# Reading a nanobody's interface with CheD

How can a binder cover a surface where greasy side chains, charged groups and exposed backbone lie close together? Burying the greasy parts is favorable, but polar groups that lose their water need new partners. This is the problem posed by a site on the probable chemoreceptor glutamine deamidase CheD from Betaproteobacteria.

Target sequence: MTVPPATLFPEDARSQPLTEVFLNPGEFHFGGGRTRIRTLLGSCVAISLWHPQRHIGGLCHYMLPSRSGKPVTPPDGRYADEALALFDAAIRRAGCRPEEFVAKVFGGGNMFPGREAKAGLEVGMRNIEQAEALLKARRIPILARHLGGDGHRKLVFDLWSGDAWLAFQEAPRDPTRTHL

Starting nanobody: EVQLVESGGGVVQPGGSLRLSCAASGFTSNSAIQYWYRQAAGIERELIAYIWSDGDASYVDSVKGRFTISRDNSENTMYLQMNSLRAEDTGLYYCAREAEITGIRKFLSDDELHWGQGTLVTVSS

This is the structural model for those sequences.
Amino acid sequence: MTVPPATLFPEDARSQPLTEVFLNPGEFHFGGGRTRIRTLLGSCVAISLWHPQRHIGGLCHYMLPSRSGKPVTPPDGRYADEALALFDAAIRRAGCRPEEFVAKVFGGGNMFPGREAKAGLEVGMRNIEQAEALLKARRIPILARHLGGDGHRKLVFDLWSGDAWLAFQEAPRDPTRTHL
Amino acid sequence: EVQLVESGGGVVQPGGSLRLSCAASGFTSNSAIQYWYRQAAGIERELIAYIWSDGDASYVDSVKGRFTISRDNSENTMYLQMNSLRAEDTGLYYCAREAEITGIRKFLSDDELHWGQGTLVTVSS
């Protein structure tokens, strides 16, 4: 995947080093400045939020739509509803409201096509549905999405611009499998 | 080819009404979110309203209660009913639609939406 060079900031920011963050499953990042966030997605979903006027935002990477039972403190970013609660808290600390942000949504792929693929498809599909529901409830519009399919994604999100780069790589076919 | 065409702009006195239309063609997805943006002179485009595929709508505070967004899926058309217009509502009004992303590699920016050409609304006495 070829990613463009970092976008230049105003004159004072042009000399700032690029901060690079790799986001593992369940992790969450929110802030501003010249930060590039990278992640890899299979059935997991990443949601980016970006404030068009304040140029702040973040990325989450959740694995499952929710967990049963009572809310847990602190929120765990492995679950979509709790990842959005982490966003809610960060947005409030920034003095903003959720509806002031715009979203992009990525992932929910099926990395294991084949007979066992049903469980992977179901998780991916539920993660996708949960993203839409959680964003709609917060009145956060989705400007772009790239979801589903058989494979995985490499994602780069540039926090200063709200721009994202995405590469989708199809899951390898098993040439020895015979379909009747 | 994907196309969005706005219509219904014009000159109106303060307190007046206009109805904007956005006709869409060439799209293959029924689930896309559709948007109204506006751009006043010297200002960046701002989102003012959007509508989900099921008709649920959202508005920025400055237009709540005055503007109503709606969609007619059978005609592939979105509308913006603008009532109680004010001078600050003057600007170019753009419809936009969530991008249909295909292919293996994609750059996604603020301009990934599909955009219409804009229709001018002027509110002046």
């Amino acid at each position: 995947m070829t990613v463009p060079p970092a976008t230049l900031f105003p004159e004072d920011a042009r000399s700032q080093p690029l901060t690079e963050v790799f986001l593992n499953p369940g992790e969450f990042h929110f802030g501003g400045g010249r930060t590039r966030i990278r992640t890899l997605l299979g059935s997991c979903v990443a949601i980016s939020l970006w404030h068009p006027q304040r140029h702040i935002g973040g990325l989450c990477h959740y694995m499952l739509p929710s967990r049963s039972g009572k809310p847990v403190t602190p929120p765990d970013g492995r679950y979509a509803d709790e990842a959005l609660a982490l966003f809610d808290a960060a947005i409030r600390r920034a003095g903003c409201r959720p509806e002031e942000f715009v979203a992009k949504v990525f992932g929910g792929g099926n990395m294991f096509p084949g007979r066992e693929a049903k469980a992977g498809l179901e998780v991916g599909m539920r993660n996708i549905e949960q993203a839409e529901a959680l964003l709609k409830a917060r009145r956060i519009p989705i400007l772009a999405r790239h979801l589903g399919g058989d494979g995985h994604r490499k994602l780069v999100f540039d926090l200063w611009s709200g721009d994202a780069w995405l590469a989708f790589q199809e899951a390898p076919r098993d040439p020895t499998r015979t379909h009747l | 080819e994907v196309q969005l065409v706005e219509s219904g702009g014009g000159v109106v006195q303060p307190g007046g009404s206009l109805r904007l239309s956005c006709a869409a063609s060439g799209f293959t997805s029924n689930s896309a979110i559709q948007y109204w943006y506006r751009q006043a002179a010297g200002i960046e485009r701002e989102l003012i309203a959007y509508i989900w595929s099921d008709g649920d709508a959202s508005y920025v505070d400055s237009v709540k209660g005055r503007f109503t967004i709606s969609r007619d899926n059978s005609e592939n058309t979105m509308y913006l009913q603008m009532n109680s217009l004010r001078a600050e509502d003057t600007g170019l009004y753009y419809c936009a639609r969530e991008a249909e992303i295909t292919g293996i590699r994609k750059f996604l920016s603020d301009d990934e939406l599909h955009w219409g050409q804009g229709t001018l609304v002027t509110v002046s006495s």

Every structure here is predicted, and every binding outcome is inferred from those models rather than measured.

Each mutant is made from and compared with the reference, the best design so far, which changes only where stated. Numbering is sequential along each chain, without an antibody scheme. Residues belong to the nanobody unless assigned to CheD, and CDR1, CDR2 and CDR3 are its binding loops.

## Ser109Glu

What happens when glutamate replaces Ser109, a CDR3 residue that grazes CheD Lys104 and Asp163?

Predicted binding is weaker. The mutant has no reliable pose, but repulsion from CheD Asp163 is a plausible cause.

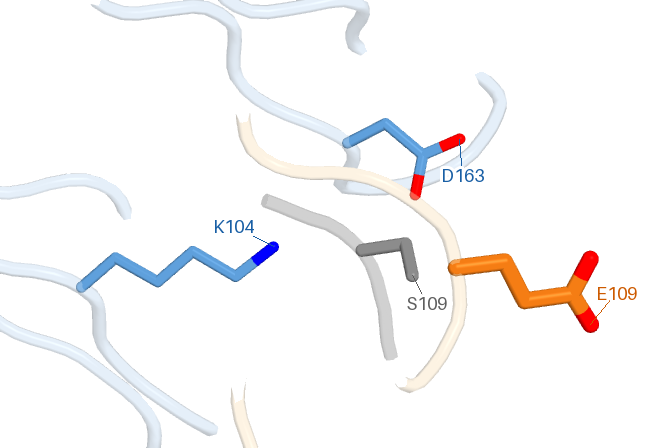
Ser109Glu overlaid on the reference pose, with the old side chain gray, the new one orange, and CheD Lys104 and Asp163 blue. Here and below, any dashes link polar atoms that lie close in one sampled model; the text goes by what most predictions agree on, which may be fewer bonds.

## Ile104Val

Ile104 in CDR3 hydrogen-bonds to CheD Phe168, backbone to backbone. Does trimming it to valine matter?

The mutation is predicted to be neutral. The bond persists, presumably because it involves no side-chain atoms.

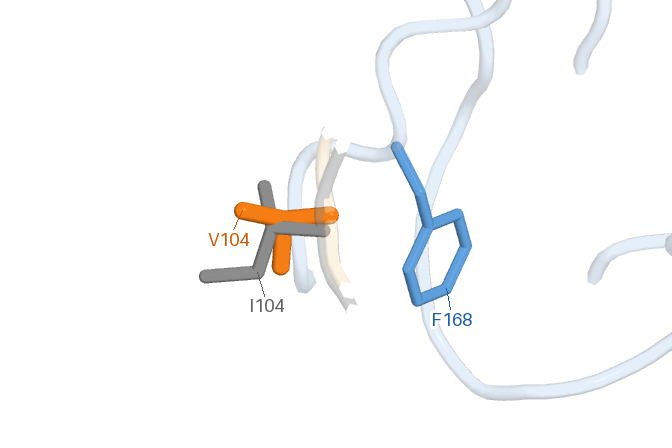
Ile104Val beside CheD Phe168.

## Ile33Pro/Arg105Glu

Ile33 in CDR1 rests against CheD Ile142, and Arg105 in CDR3 against CheD Ala167. What if they become proline and glutamate?

The pair is expected to hurt, and its placement is uncertain. Proline's backbone constraint or the charge reversal could be responsible.

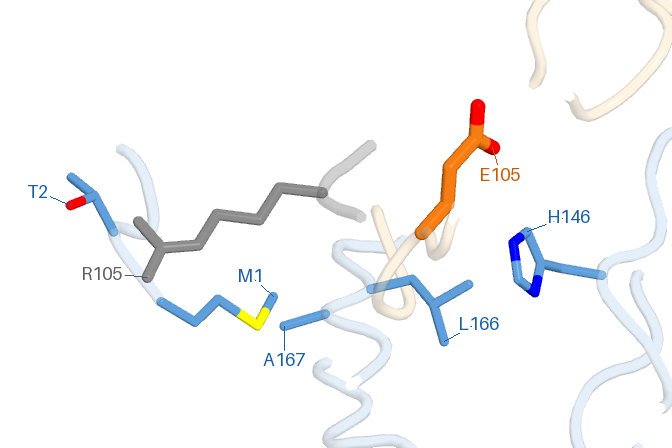
Arg105Glu overlaid on the reference pose, near CheD His146, Leu166 and Ala167.

## Asp56Tyr

Asp56 in CDR2 lies against CheD Lys136 in a salt bridge. How does tyrosine compare?

This mutant is expected to be a weaker binder. No dependable pose emerges, though losing the charge pairing is a likely reason.

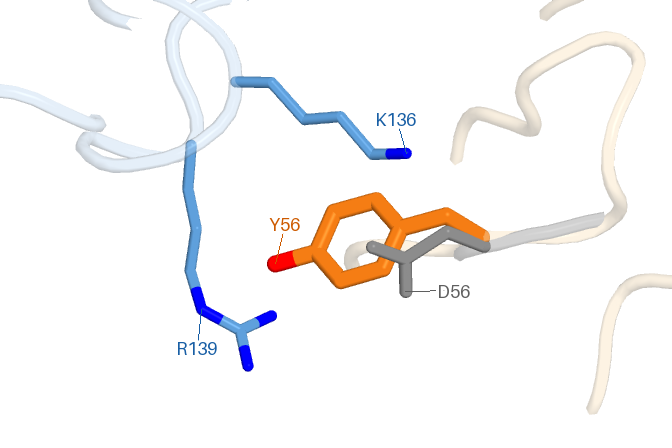
Asp56Tyr overlaid on the reference pose, near CheD Lys136 and Arg139.

## Lys106Val

The backbone of Lys106 in CDR3 pairs with that of CheD Leu166. What does valine do here?

Predicted binding is far stronger, and this mutant becomes the reference. Valine keeps the hydrogen bond and nestles against CheD Leu166. Ile104 gains contact with CheD Phe168, while Leu108 shifts its packing from CheD Ala164 to CheD Lys104. Being β-branched, valine favors an extended backbone, which may steady CDR3 along the target's strand.

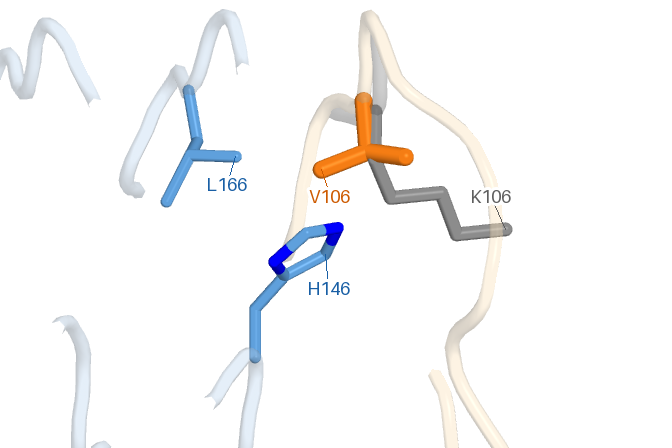
Lys106Val with CheD His146 and Leu166.

## Ile104Ser

Ile104 now meets CheD Phe168 through both backbone and side chain. What if it becomes a small, polar serine?

Predicted binding is about the same. The packing disappears but the backbone bond stays, suggesting that this side chain contributes little.

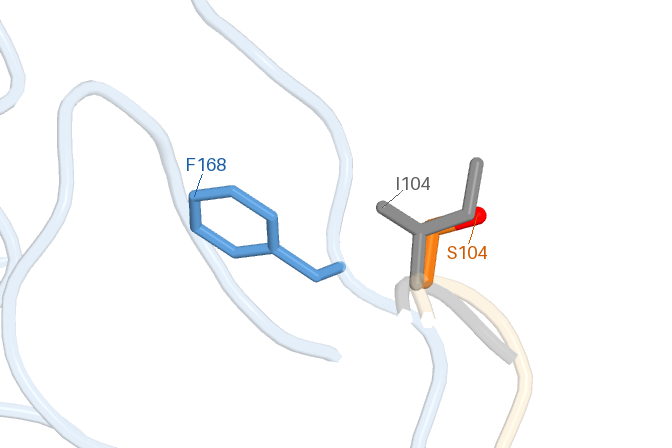
Ile104Ser beside CheD Phe168.

## Phe107Asn

Phe107 in CDR3 leans on CheD Asp163. How does asparagine fare in its place?

It is predicted to be strongly deleterious, and the nanobody cannot be placed with confidence. A small amide probably cannot replace the ring's broad packing surface.

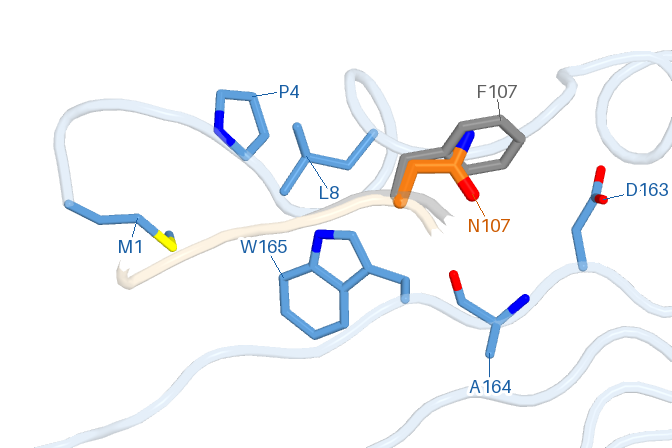
Phe107Asn with CheD Asp163, Ala164 and Trp165.

## Ile33Thr/Tyr35Glu

In CDR1, Ile33 touches CheD Ile142, while Tyr35 bonds to that residue's backbone and covers CheD Pro141 and Leu143. What follows from threonine and glutamate?

Together they are expected to hurt. Both only skim the target, and Tyr50 and Asp61 lose polar contacts. New contacts from Leu47, Trp52 and Ser53 apparently cannot make up for uncovering this hydrophobic loop.

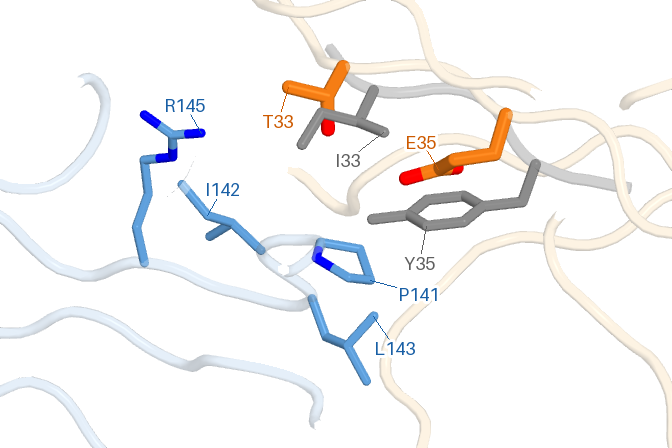
Ile33Thr/Tyr35Glu with CheD Pro141, Ile142, Leu143 and Arg145.

## Glu112Met

Glu112 in CDR3 has no lasting contact with CheD. Does methionine change anything?

The swap is predicted to be neutral. Methionine finds no steady partner either, which probably explains the indifference.

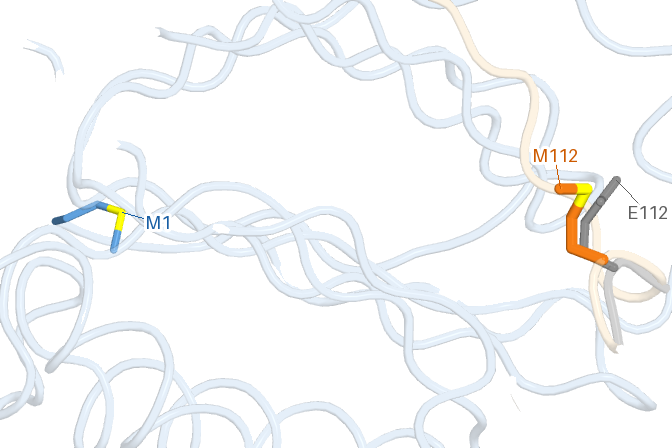
Glu112Met with CheD Met1.

## Arg105Lys/Leu113Ile

In CDR3, Arg105 brushes CheD Leu166 and Ala167, and Leu113 sits against CheD Leu143. What comes of exchanging them for lysine and isoleucine?

Predicted binding is much weaker, with no trustworthy pose. Charge and hydrophobicity are preserved, so side-chain shape may matter at one or both positions.

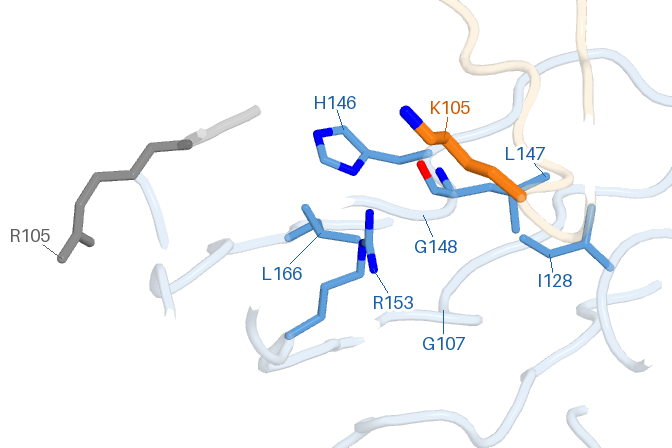
Arg105Lys overlaid on the reference pose, near CheD His146, Arg153 and Leu166.

## Asp111Trp

Asp111 in CDR3 lacks a steady partner on CheD. What effect does tryptophan have?

It is expected to hurt. Tryptophan also makes no lasting contact, so the contacts leave this result unexplained.

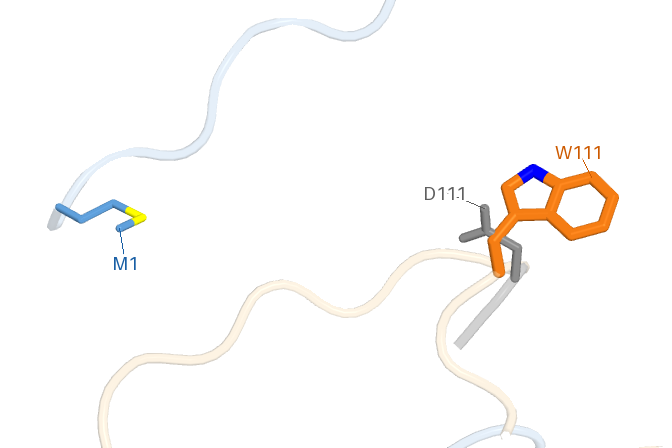
Asp111Trp with CheD Met1.

## Asp110Arg

Asp110 in CDR3 lightly touches CheD Trp50, Lys104, Leu143 and Asp163. What if arginine reverses its charge?

The mutation is expected to help and joins the reference. Arginine lies against CheD Trp50, Ser161 and Gly162 and makes a backbone-mediated hydrogen bond with CheD Asp163, while Ser109 gains one with CheD Lys104. Longer reach and relief of repulsion from the target's aspartate may both contribute.

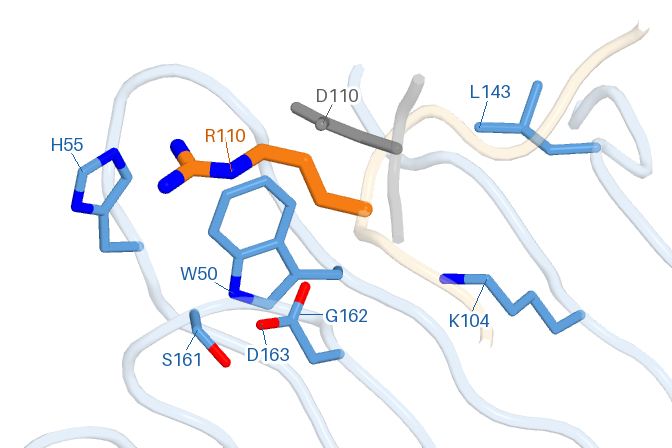
Asp110Arg with CheD Trp50, Ser161, Gly162 and Asp163.

## Leu113Asn

Leu113 makes a hydrophobic contact with CheD Leu143. How does asparagine, similar in size but polar, compare?

The mutant is expected to be a far weaker binder. Its pose is unresolved, but the target's leucine likely needs a nonpolar neighbor.

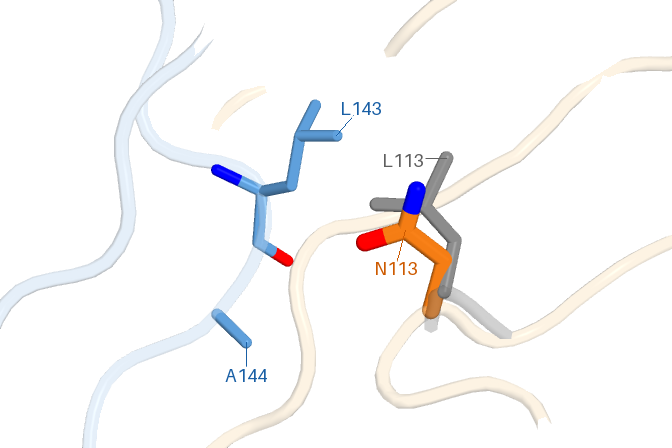
Leu113Asn overlaid on the reference pose, near CheD Leu143 and Ala144.

## Glu98Phe/Val106Trp

In CDR3, Glu98 forms a salt bridge with CheD Arg145, and Val106 pairs with CheD Leu166. What do phenylalanine and tryptophan bring?

They are predicted to be highly deleterious together. Phe98 touches CheD Leu143 and Arg145 without the salt bridge, and Trp106 spreads over CheD Val3 and Trp165 through Ala167. Ile33 and Tyr35 lose packing, so the added bulk may unsettle CDR1's fit.

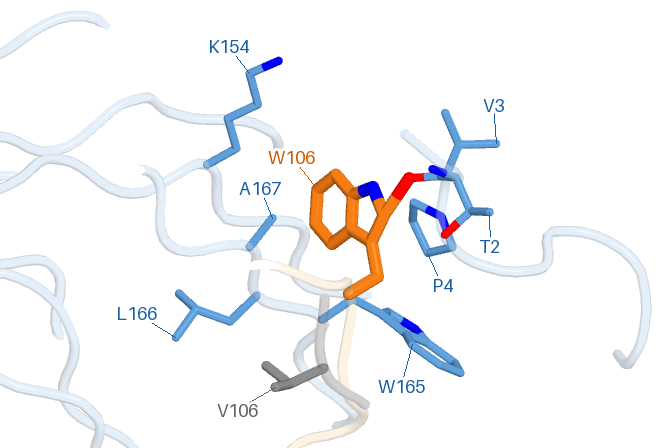
Val106Trp near CheD Val3, Trp165, Leu166 and Ala167, with the reference overlaid on the mutant's pose.

## Tyr35Arg/Ser58Lys

Tyr35 covers CheD Pro141 and Leu143, and Ser58 in CDR2 hydrogen-bonds to CheD Arg139. What if both become positively charged?

Predicted binding is far weaker. Arg35 retains the bond to CheD Ile142's backbone but loses the ring's packing, Lys58 sits near the like-charged CheD Arg139, and Tyr50 loses contacts with this loop. Both lost packing and repulsion are plausible causes.

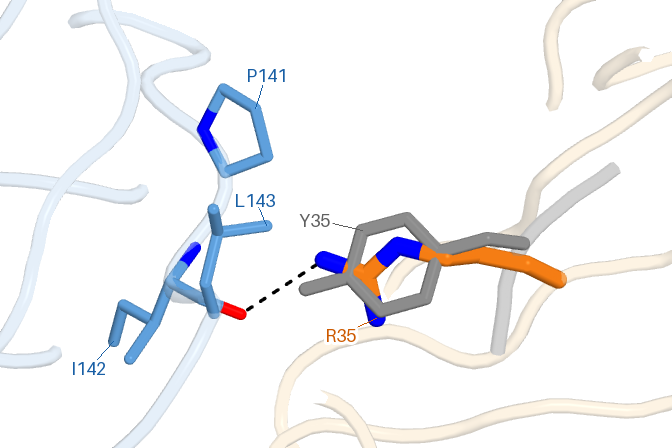
Tyr35Arg with CheD Pro141, Ile142 and Leu143.

## Ile104Ser/Glu112Ala

Ile104 bonds to and rests on CheD Phe168, while Glu112 now grazes CheD Leu143 and Ala144. How do serine and alanine fare together?

The pair is predicted to be beneficial and is carried forward. Ser104 keeps only the backbone bond, and Ala112 remains peripheral. Leu108 gains a backbone hydrogen bond to CheD Lys104 and contact with CheD Ala144, although Val106 loses its packing. CDR3 may settle differently, but neither mutation can take sole credit, and Ser104 alone appears neutral in an earlier reference.

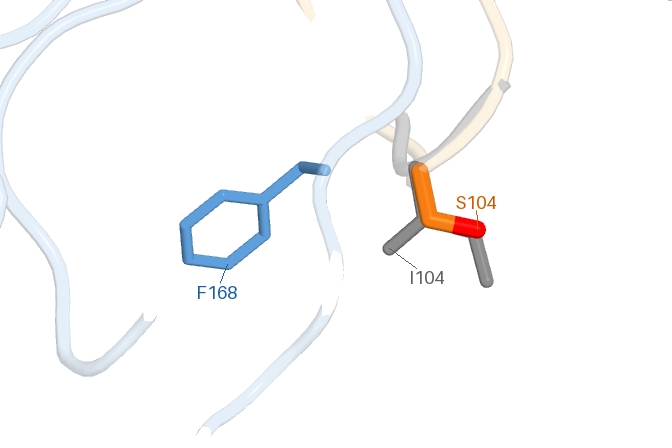
Ile104Ser beside CheD Phe168.

## Ala99Val/Phe107Tyr

In CDR3, Ala99 just reaches CheD Leu143, and Phe107 lies among CheD Pro5, Asp163 and Trp165. What happens with valine and tyrosine?

The combination is expected to hurt greatly. Val99 gains a backbone bond with CheD Leu143, and Tyr107 hydrogen-bonds to CheD Asp163 but leaves CheD Pro5. Trp52 also loses contact with CheD Glu132. The new bonds may not repay the costs of shedding water and disturbing the packing.

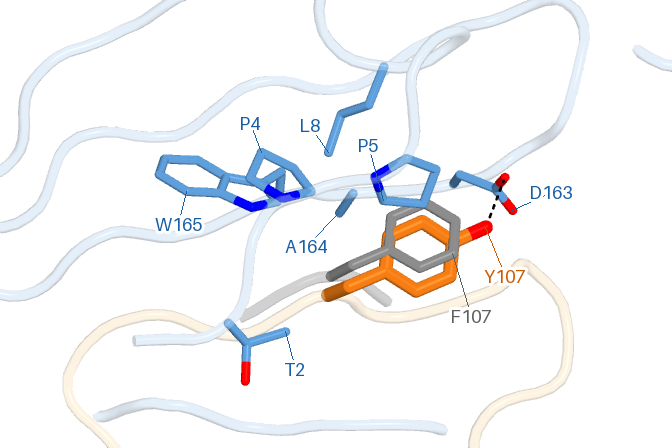
Phe107Tyr with CheD Pro5, Asp163 and Trp165.

## Trp52Leu/Glu100Thr

Trp52 in CDR2 spans CheD Glu132, Lys136 and Ile142, whereas Glu100 in CDR3 has no steady partner. What do leucine and threonine change?

This mutant is expected to be a much weaker binder. Leu52 reaches only CheD Lys136, and Thr100 remains unengaged. Losing the broad indole is the likelier cause, though the mutations are not tested separately.

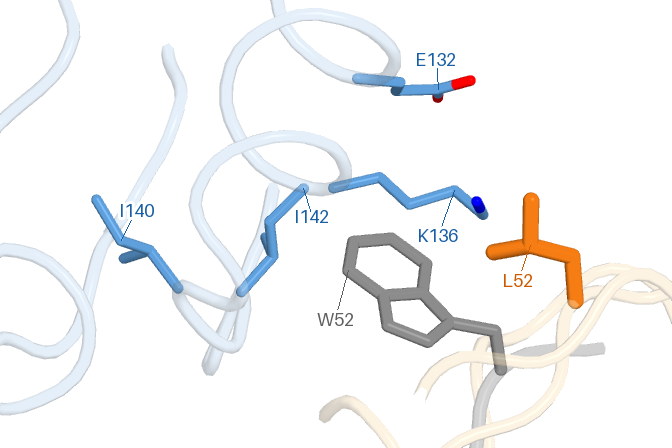
Trp52Leu with CheD Glu132, Lys136, Ile140 and Ile142.

## Lys106Val/Asp110Arg/Ile104Ser/Glu112Ala

Which design comes out best? The one carrying these four mutations, whose predicted binding is far stronger than the starting nanobody's and whose interface is modelled with confidence.

Final sequence: EVQLVESGGGVVQPGGSLRLSCAASGFTSNSAIQYWYRQAAGIERELIAYIWSDGDASYVDSVKGRFTISRDNSENTMYLQMNSLRAEDTGLYYCAREAEITGSRVFLSRDALHWGQGTLVTVSS

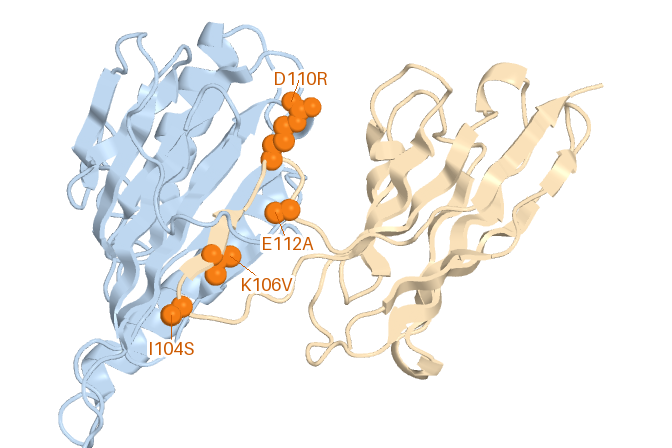
The final complex, with CheD pale blue, the nanobody pale orange and the side chains that differ from the start as orange spheres.

What does CheD want from a binder? The predictions favor an extended CDR3 whose positions 104, 106 and 108 pair their backbones with CheD Phe168, Leu166 and Ala164. Valine suits 106, while 104 tolerates smaller side chains. Around this strand, they favor phenylalanine at 107, arginine over aspartate at 110, and nonpolar leucine at 113.

Elsewhere, the models favor hydrophobic and aromatic cover from Ile33, Tyr35, Tyr50 and Trp52 over CheD Pro141 through Leu143. Acidic Asp54, Asp56 and Glu98 complement CheD Lys136, Arg139 and Arg145, although several of these preferences rest only on paired mutations or modelled contacts.

The predictions argue against small polar residues at 107 or 113, glutamate at 109, tryptophan at 111 and removing the acid at 56. Paired mutants also caution against charge at 35, a positive residue at 58, bulky rings at 98 and 106, and trading close packing for extra hydrogen bonds.